The binder covers a surface of CopC, a periplasmic copper-binding protein of Pseudomonas aeruginosa, where two loops lie beside a β-sheet. One loop exposes leucine, proline, arginine and phenylalanine, and the other presents serine and threonine. The 63-residue minibinder meets this surface with two helices and an N-terminal loop.

Target sequence: MHSFTFRRSLALLTAGMLVSGLAQAHPKLLSSSPENNAVGAAPKAIELRFSEDLLPRFSGAKLIMTDMPGMPSSPMEVKTSASAGADPRTLLVTPAAALGKGRYRVEWRAVSSDTHPVTGTLGFEVR

Starting binder sequence: SNPPFDSEDSSPLFMAIFRRKWEAFKARRAKEGKPVTSKTLAADSDKVYKAAKKEYKRVKAAQ

Folding the sequences together gives this model.
């Protein structure tokens, strides 16, 4: 009885330690709409989906128009609003006005419950 | 512009204040048997954000 109980207890402790060590994850960008390097019509909103729930006050994105037809290399920040999507892992970034033709860069920041910020970029083109 | 690009949200001082309060909040809620969940994360963190913002303004005013 004692040795059987000891073995069960030891296995549970070992499994708990391994799970705890593997549970340290930071938010990762899983997908976006538009996708990175997409070429297409102007999106009405930019969606960024992450691997973890986000802290809304600390997570968001900037939108920069990097080029426009006939006027390359003239980066301009585009006015946007950020909101949580229906999913707490999704950032929804809505331009204040319809996007014109040109190339765009999204600079994003995601902060999850562990308060570790992760940043990244993606780009798309509107034709 | 909006988070994370507001000046308060980009401040190392503000983030340090928020992180300290947030970790304490999560620890207290876990001890009470009411841990933060996916459904409560936004509301819980907003509560702590507001407390952190109040402290941040007080600390800035004393400088």
């Amino acid at each position: 009885m004692h040795s059987f109980t000891f073995r069960r207890s030891l296995a549970l402790l070992t499994a708990g330690m391994l799970v705890s060590g593997l549970a340290q994850a930071h938010p990762k960008l899983l997908s976006s709409s538009p996708e990175n390097n997409a070429v297409g019509a102007a999106p009405k909103a930019i969606e960024l989906r992450f691997s973890e729930d986000l802290l809304p006050r600390f997570s968001g994105a900037k939108l920069i128009m990097t080029d426009m037809p006939g006027m390359p290399s003239s980066p301009m920040e585009v006015k946007t609003s950020a909101s949580a999507g229906a999913d707490p892992r999704t950032l929804l970034v809505t331009p204040a006005a319809a996007l014109g033709k040109g190339r765009y860069r999204v600079e994003w920041r995601a902060v999850s419950s562990d308060t570790h910020p992760v940043t990244g970029t993606l780009g798309f083109e509107v034709r | 512009s909006n988070p994370p690009f507001d000046s308060e949200d980009s401040s190392p001082l503000f983030m340090a204040i928020f992180r300290r309060k947030w970790e304490a909040f999560k620890a207290r809620r876990a001890k009470e048997g009411k841990p933060v969940t996916s459904k409560t994360l936004a509301a819980d963190s907003d509560k702590v954000y507001k407390a952190a913002k109040k402290e941040y303004k007080r600390v800035k005013a004393a400088q």

All structures and changes in binding described here come from computation, not from measurement. Each candidate is made from, and compared with, the reference, meaning the best design up to that point. Substitutions are always in the binder.

The candidate F5G/F18M is predicted to impair binding severely. In the reference, Phe5 lies against target Gly60, Ala61 and Lys62, while Phe18, in the first helix, contacts target Leu55, Phe58 and Thr115. The candidate cannot be placed reliably on CopC. Loss of aromatic surface is a plausible cause, but the two substitutions cannot be judged separately.

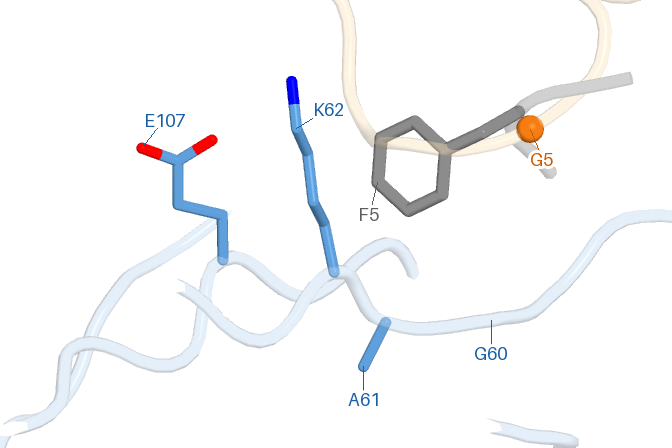
F5G, with the old side chain in gray, the new residue in orange and target Gly60, Ala61, Lys62 and Glu107 in blue. Here and below, any dashes link polar atoms that lie close in one sampled model; the text counts only contacts that most of the models share.

F5Y/D9E leaves predicted binding about the same and is not kept. The ring at binder position 5 now meets target Lys62 and Arg109, and Glu9 only grazes target Phe58, as the aspartate did. A new salt bridge from binder Asp6 to target Lys62 brings no net benefit.

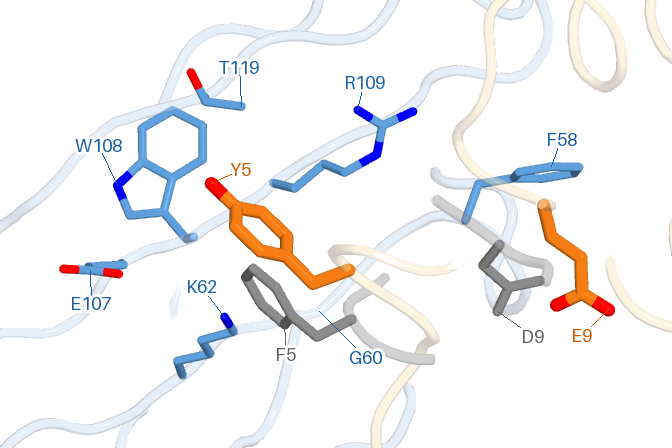
F5Y/D9E, shown with target residues including Phe58, Gly60, Lys62 and Arg109.

F18L produces a large predicted loss. No dependable bound arrangement emerges once leucine replaces the ring between target Leu55, Phe58 and Thr115. Because this substitution stands alone, it suggests that hydrophobicity is insufficient here and that a broad, flat side chain is needed to span both target loops.

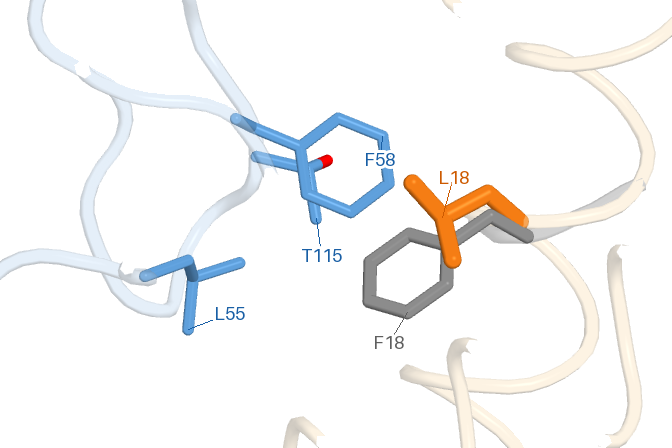
F18L, overlaid on the reference pose beside target Leu55, Phe58 and Thr115.

P4D is computed to be neutral, so the reference stands. Binder Pro4 rests against target Phe58, Ser59 and Gly60, whereas aspartate only brushes target Lys62. The proline contacts appear dispensable in this arrangement of the loop.

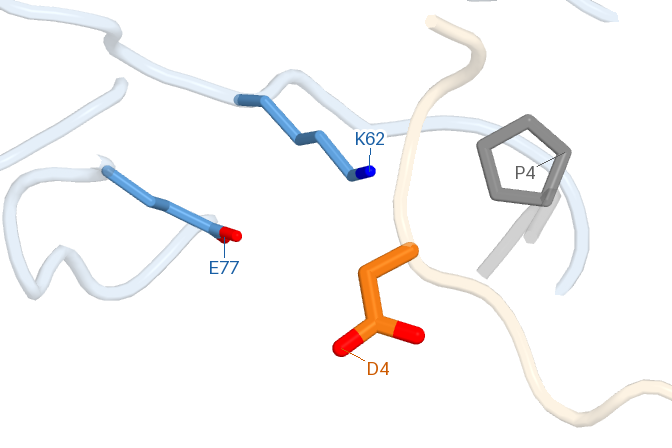
P4D near target Lys62 and Glu77, with the old binder overlaid on the new pose.

M15Q/D46Q underperforms in silico. Binder position 15 trades nonpolar contact with target Phe58 for a marginal approach to Arg109, and position 46, in the second helix, loses its salt bridge to target Arg57. Either loss could be responsible, and new interactions, including a salt bridge from binder Asp9 to the same arginine, apparently fail to compensate.

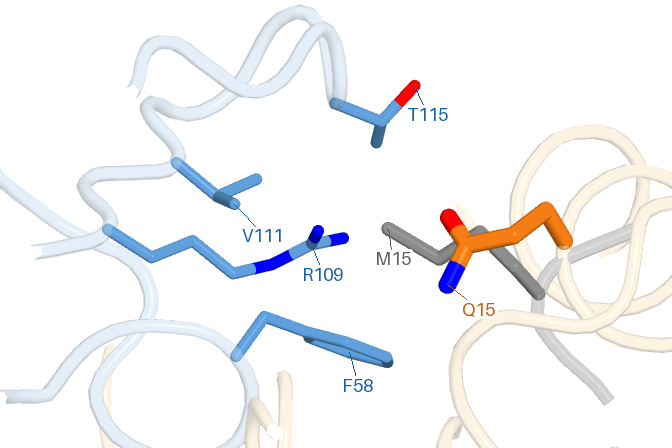
M15Q, shown with target Phe58, Arg109, Val111 and Thr115.

With L41R/Y49Q, the design is far less likely to bind, by the model. In the reference, Leu41 contacts target Asp53 and Leu55, and Tyr49 lies against target Arg57 and Phe58. The candidate has no reliable placement, perhaps because polar side chains strip the second helix of its nonpolar footing.

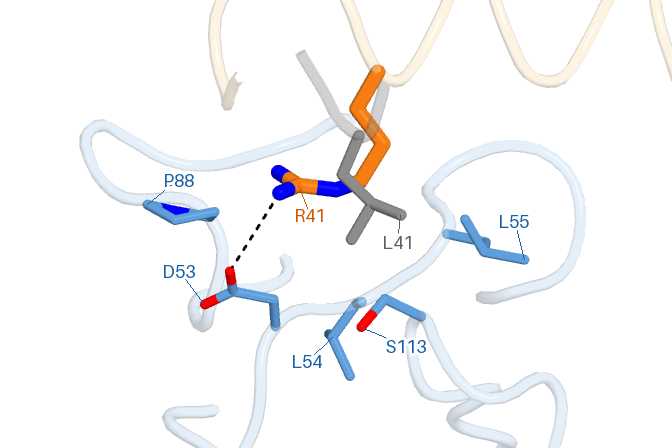
L41R among target Asp53, Leu54, Leu55, Pro88 and Ser113.

R19S/W22Y performs about as well as the reference in silico and is not adopted. Binder Ser19 still touches and hydrogen-bonds to target Thr115, though the bond to its backbone is gone. Binder Tyr22 replaces a hydrogen bond to the target Ser113 backbone with packing against Leu55, Ser113 and Thr115. The smaller pair seems to cover this patch adequately.

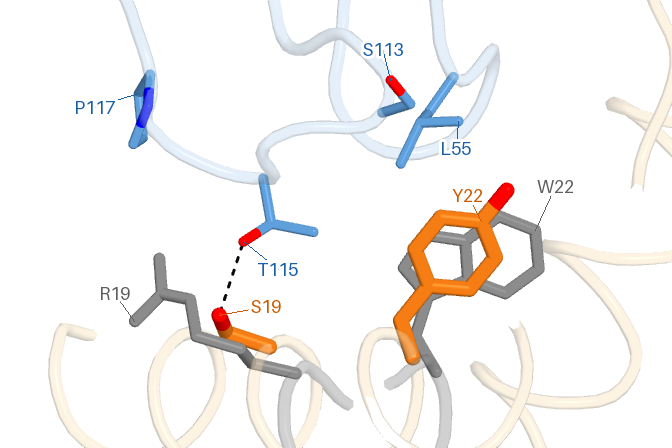
R19S/W22Y beside target Leu55, Ser113, Thr115 and Pro117.

P3S/R19L is computed to be unfavorable. Binder position 3 has no persistent contact in either form, but Leu19 gives up the hydrogen bonds and packing that arginine made with target Thr115. Binder Phe18 also loses touch with that threonine. Together with the tolerated serine, this suggests that position 19 needs a polar side chain able to engage it.

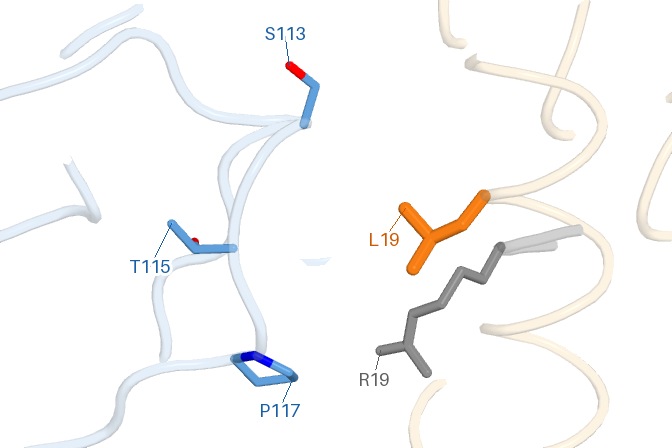
R19L, shown with target Ser113, Thr115 and Pro117.

K26L/A42G makes little predicted difference and is set aside. The hydrogen bond from binder Lys26 to the target Ser113 backbone disappears, and Gly42 scarcely reaches target Pro56, which alanine contacted. A new hydrogen bond from binder Trp22 to target Ser113 may offset these losses.

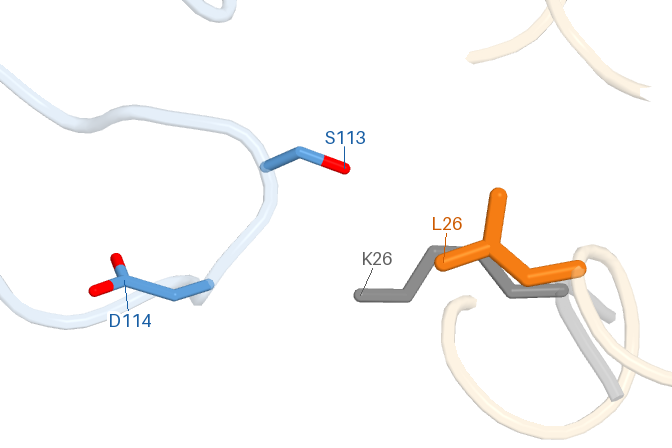
K26L next to target Ser113 and Asp114.

D9K/S10P is predicted to improve binding and becomes the reference. Binder Ser10 only skimmed target Arg109, but Pro10 settles against target Phe58, while position 9 moves its faint contact from Phe58 to Arg109. The pose shifts: binder Phe5 leaves target Lys62 and gains Phe58 and Ser59, and the binder Asp6 backbone hydrogen-bonds to target Arg109. Proline may both add nonpolar contact and stiffen the loop, although its effect is not isolated.

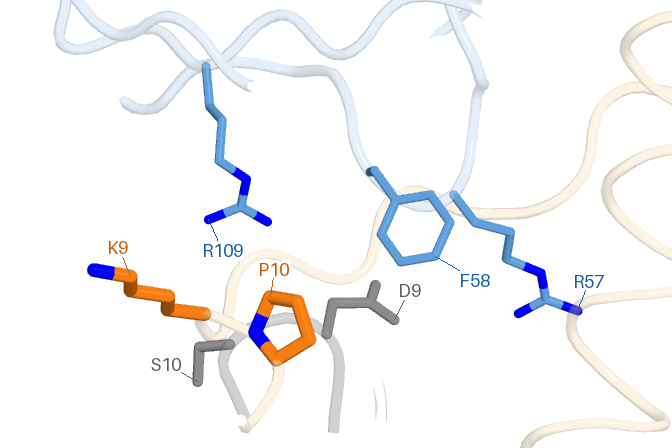
D9K/S10P, shown with target Arg57, Phe58 and Arg109.

P3I/F5Y yields a predicted gain and is carried forward. Binder Ile3 keeps the contacts with target Pro56 and Arg57 that proline makes in the shifted pose. Binder Tyr5 leaves target Phe58, Gly60 and Arg109 for a site formed by Pro56, Ser59, Ala82, Ser83, Ala84 and Leu91. Binder Asp6 exchanges its bond to target Arg109 for main-chain pairing with Pro56 and Ser59. Since F5Y appeared earlier in a neutral pair, any benefit probably depends on the rearranged loop or the accompanying substitution.

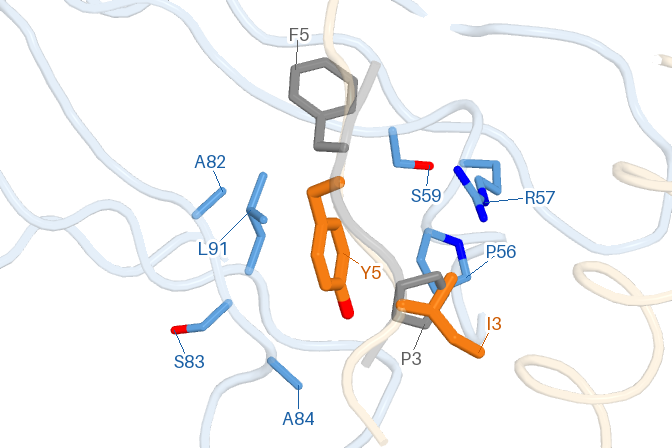
P3I/F5Y with target Pro56, Arg57, Ser59, Ala82, Ser83, Ala84 and Leu91.

P4V/K9L is computed to be strongly unfavorable. Binder Pro4 now leans on target Arg57, a contact that valine does not sustain, while Leu9 touches target Arg109 as lysine does in the reference. The binder shifts, and its Tyr5 loses target Pro56, Ser83 and Ala84. Though replaceable earlier, the proline may now help to position the tyrosine.

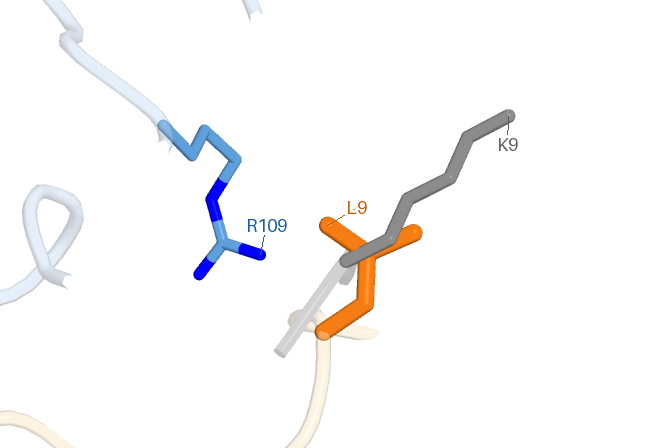
K9L beside target Arg109.

For S7W, the model predicts impaired binding. Binder Ser7 sits against target Gly60 and Ala61; tryptophan keeps these, extends to Lys62, Glu107, Trp108 and Arg109, and adds a backbone hydrogen bond to Arg109. Binder Lys9 loses its contact with that arginine. The broader footprint does not translate into a predicted benefit, and the contacts do not reveal why.

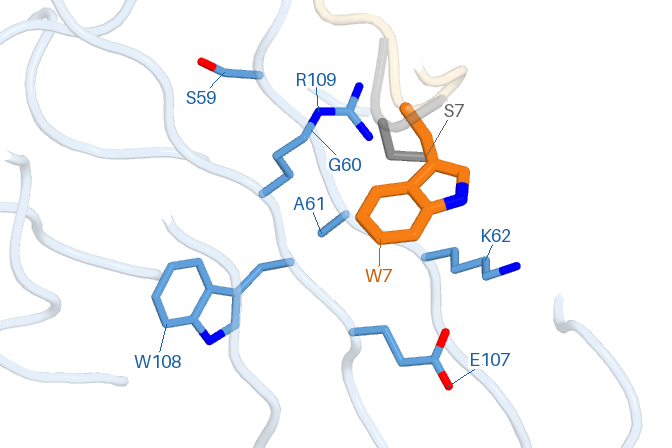
S7W with target Ser59 to Lys62 and Glu107 to Arg109.

K9E/Y49L underperforms by a wide margin in silico. Binder Glu9 forms a salt bridge with target Arg109, and Leu49 retains the tyrosine's partners, target Arg57 and Phe58. However, binder Asp6 loses its main-chain pairing with target Pro56 and Ser59. The new charge pair may pull the loop out of register, or leucine may fill the aromatic site poorly.

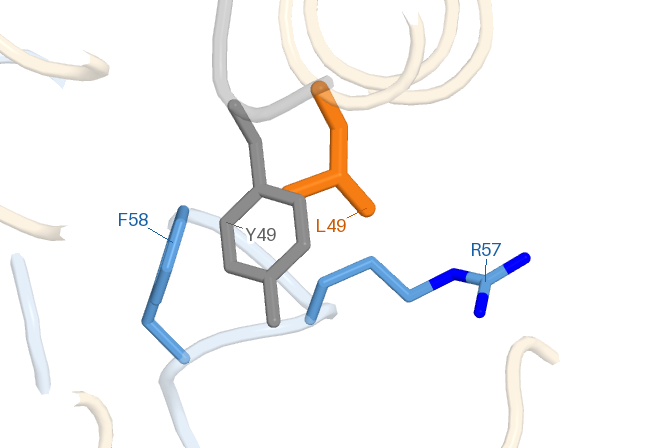
Y49L next to target Arg57 and Phe58.

Predicted binding is essentially unchanged by F14M/R19K, and the reference is retained. Binder Met14 lacks the phenylalanine's contact with target Phe58, while Lys19 stays against target Thr115 without arginine's hydrogen bonds. The binder loop loses its bond to target Pro56 but gains backbone bonds to Arg109, which may compensate.

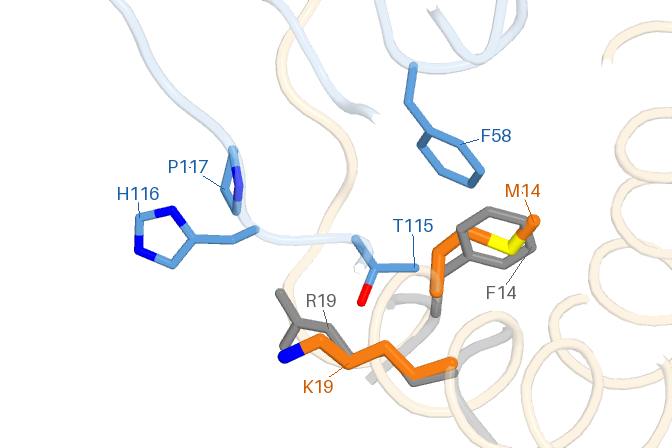
F14M/R19K, shown with target Phe58, Thr115, His116 and Pro117.

P4L/A42V brings a large predicted loss. Binder Leu4 fails to hold the proline's contact with target Arg57, whereas Val42 still meets target Pro56. Binder Ser7, Trp22 and Ser45 lose contact with target Ala61, Thr115 and Leu55, respectively. This again fits a structural role for the proline in the current pose, although the bulkier valine could also displace the helices.

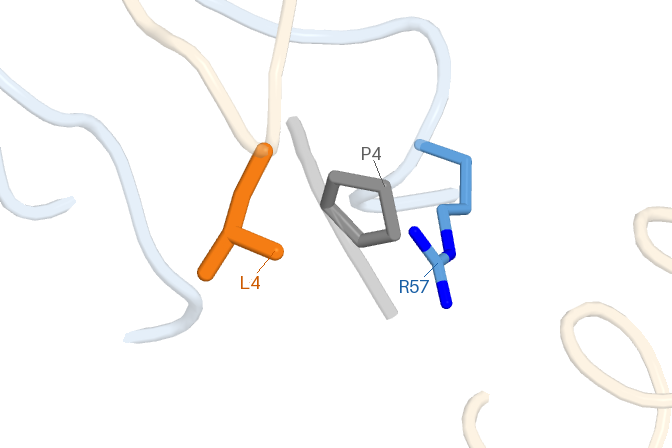
P4L beside target Arg57.

D6S outperforms the reference in silico and replaces it. Binder Ser6 preserves the main-chain hydrogen bonds to target Pro56 and Ser59 and extends the pairing to Gly60. These bonds involve only backbone atoms, so the small, uncharged side chain probably acts indirectly, letting the loop lie closer to the target.

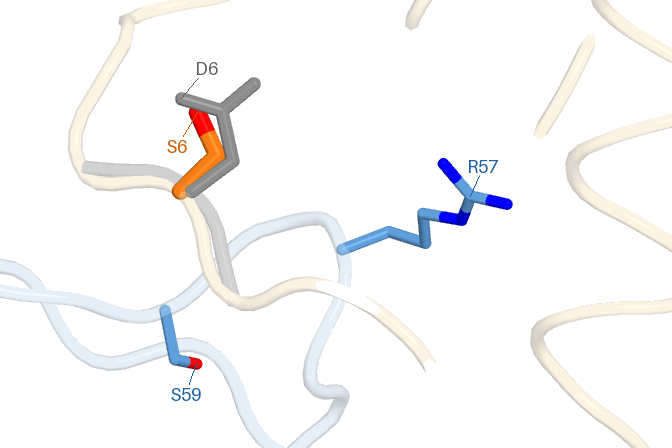
D6S, shown with target Arg57 and Ser59.

S45L makes binding much less likely, by the model. Both serine and leucine at this second-helix position contact target Leu55, but the binder's N-terminal loop changes: Ser6 loses its bond to target Gly60, Ser7 leaves target Gly60 and Ala61, and backbone bonds form to target Arg109. The larger side chain may act as a wedge whose effect spreads across the interface.

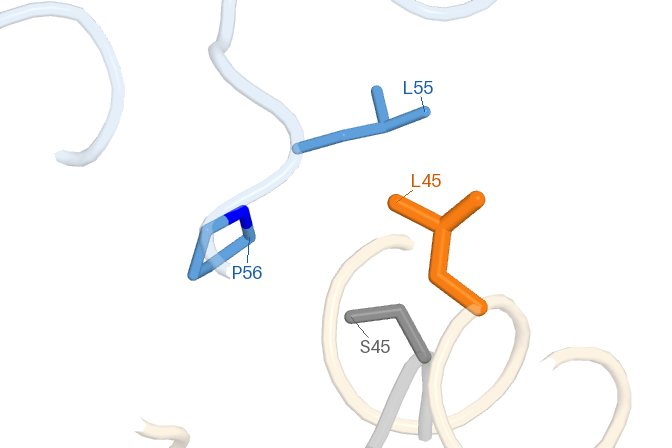
S45L next to target Leu55 and Pro56.

The best design overall carries P3I/F5Y/D6S/D9K/S10P. Its interface is modelled with confidence, and it is predicted to bind far better than the starting design.

Final binder sequence: SNIPYSSEKPSPLFMAIFRRKWEAFKARRAKEGKPVTSKTLAADSDKVYKAAKKEYKRVKAAQ

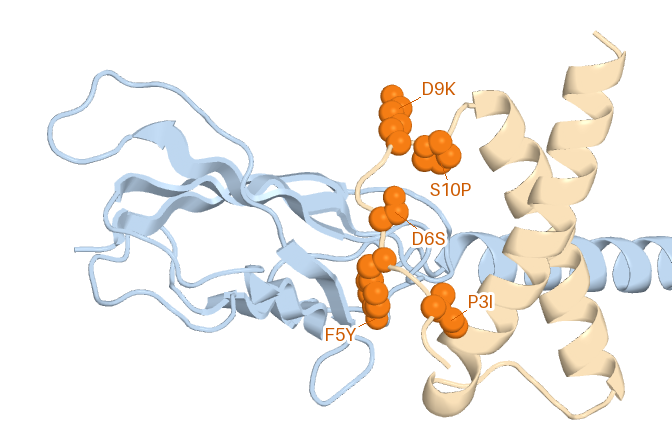
The final complex, with the target in pale blue, the binder in pale orange and the side chains changed by P3I/F5Y/D6S/D9K/S10P as orange spheres.

The predictions favor a binder that covers target Leu55 and Phe58 with closely fitting nonpolar side chains. Binder Phe18 is the clearest requirement, since even leucine fails to replace it. Binder Met15, Leu41 and Tyr49, along with Asp46 opposite target Arg57, also appear worth keeping, though each was changed only in a pair. Binder position 19 suits a polar residue that reaches target Thr115, while positions 14, 22 and 26 tolerate the replacements tried.

All the retained substitutions lie in the binder's N-terminal loop. There the model favors Pro10 against target Phe58, Ile3 and Pro4 along target Arg57, Tyr5 reaching toward target Ala82 to Ala84 and Leu91, and a small Ser6 whose backbone pairs with the target's. It disfavors bulky residues at binder positions 7 and 45 and, once the loop is in this arrangement, the pairs that replace Pro4 or Lys9. Extra contacts or a new salt bridge do not by themselves improve predicted binding; preserving the fit of this loop appears to matter more.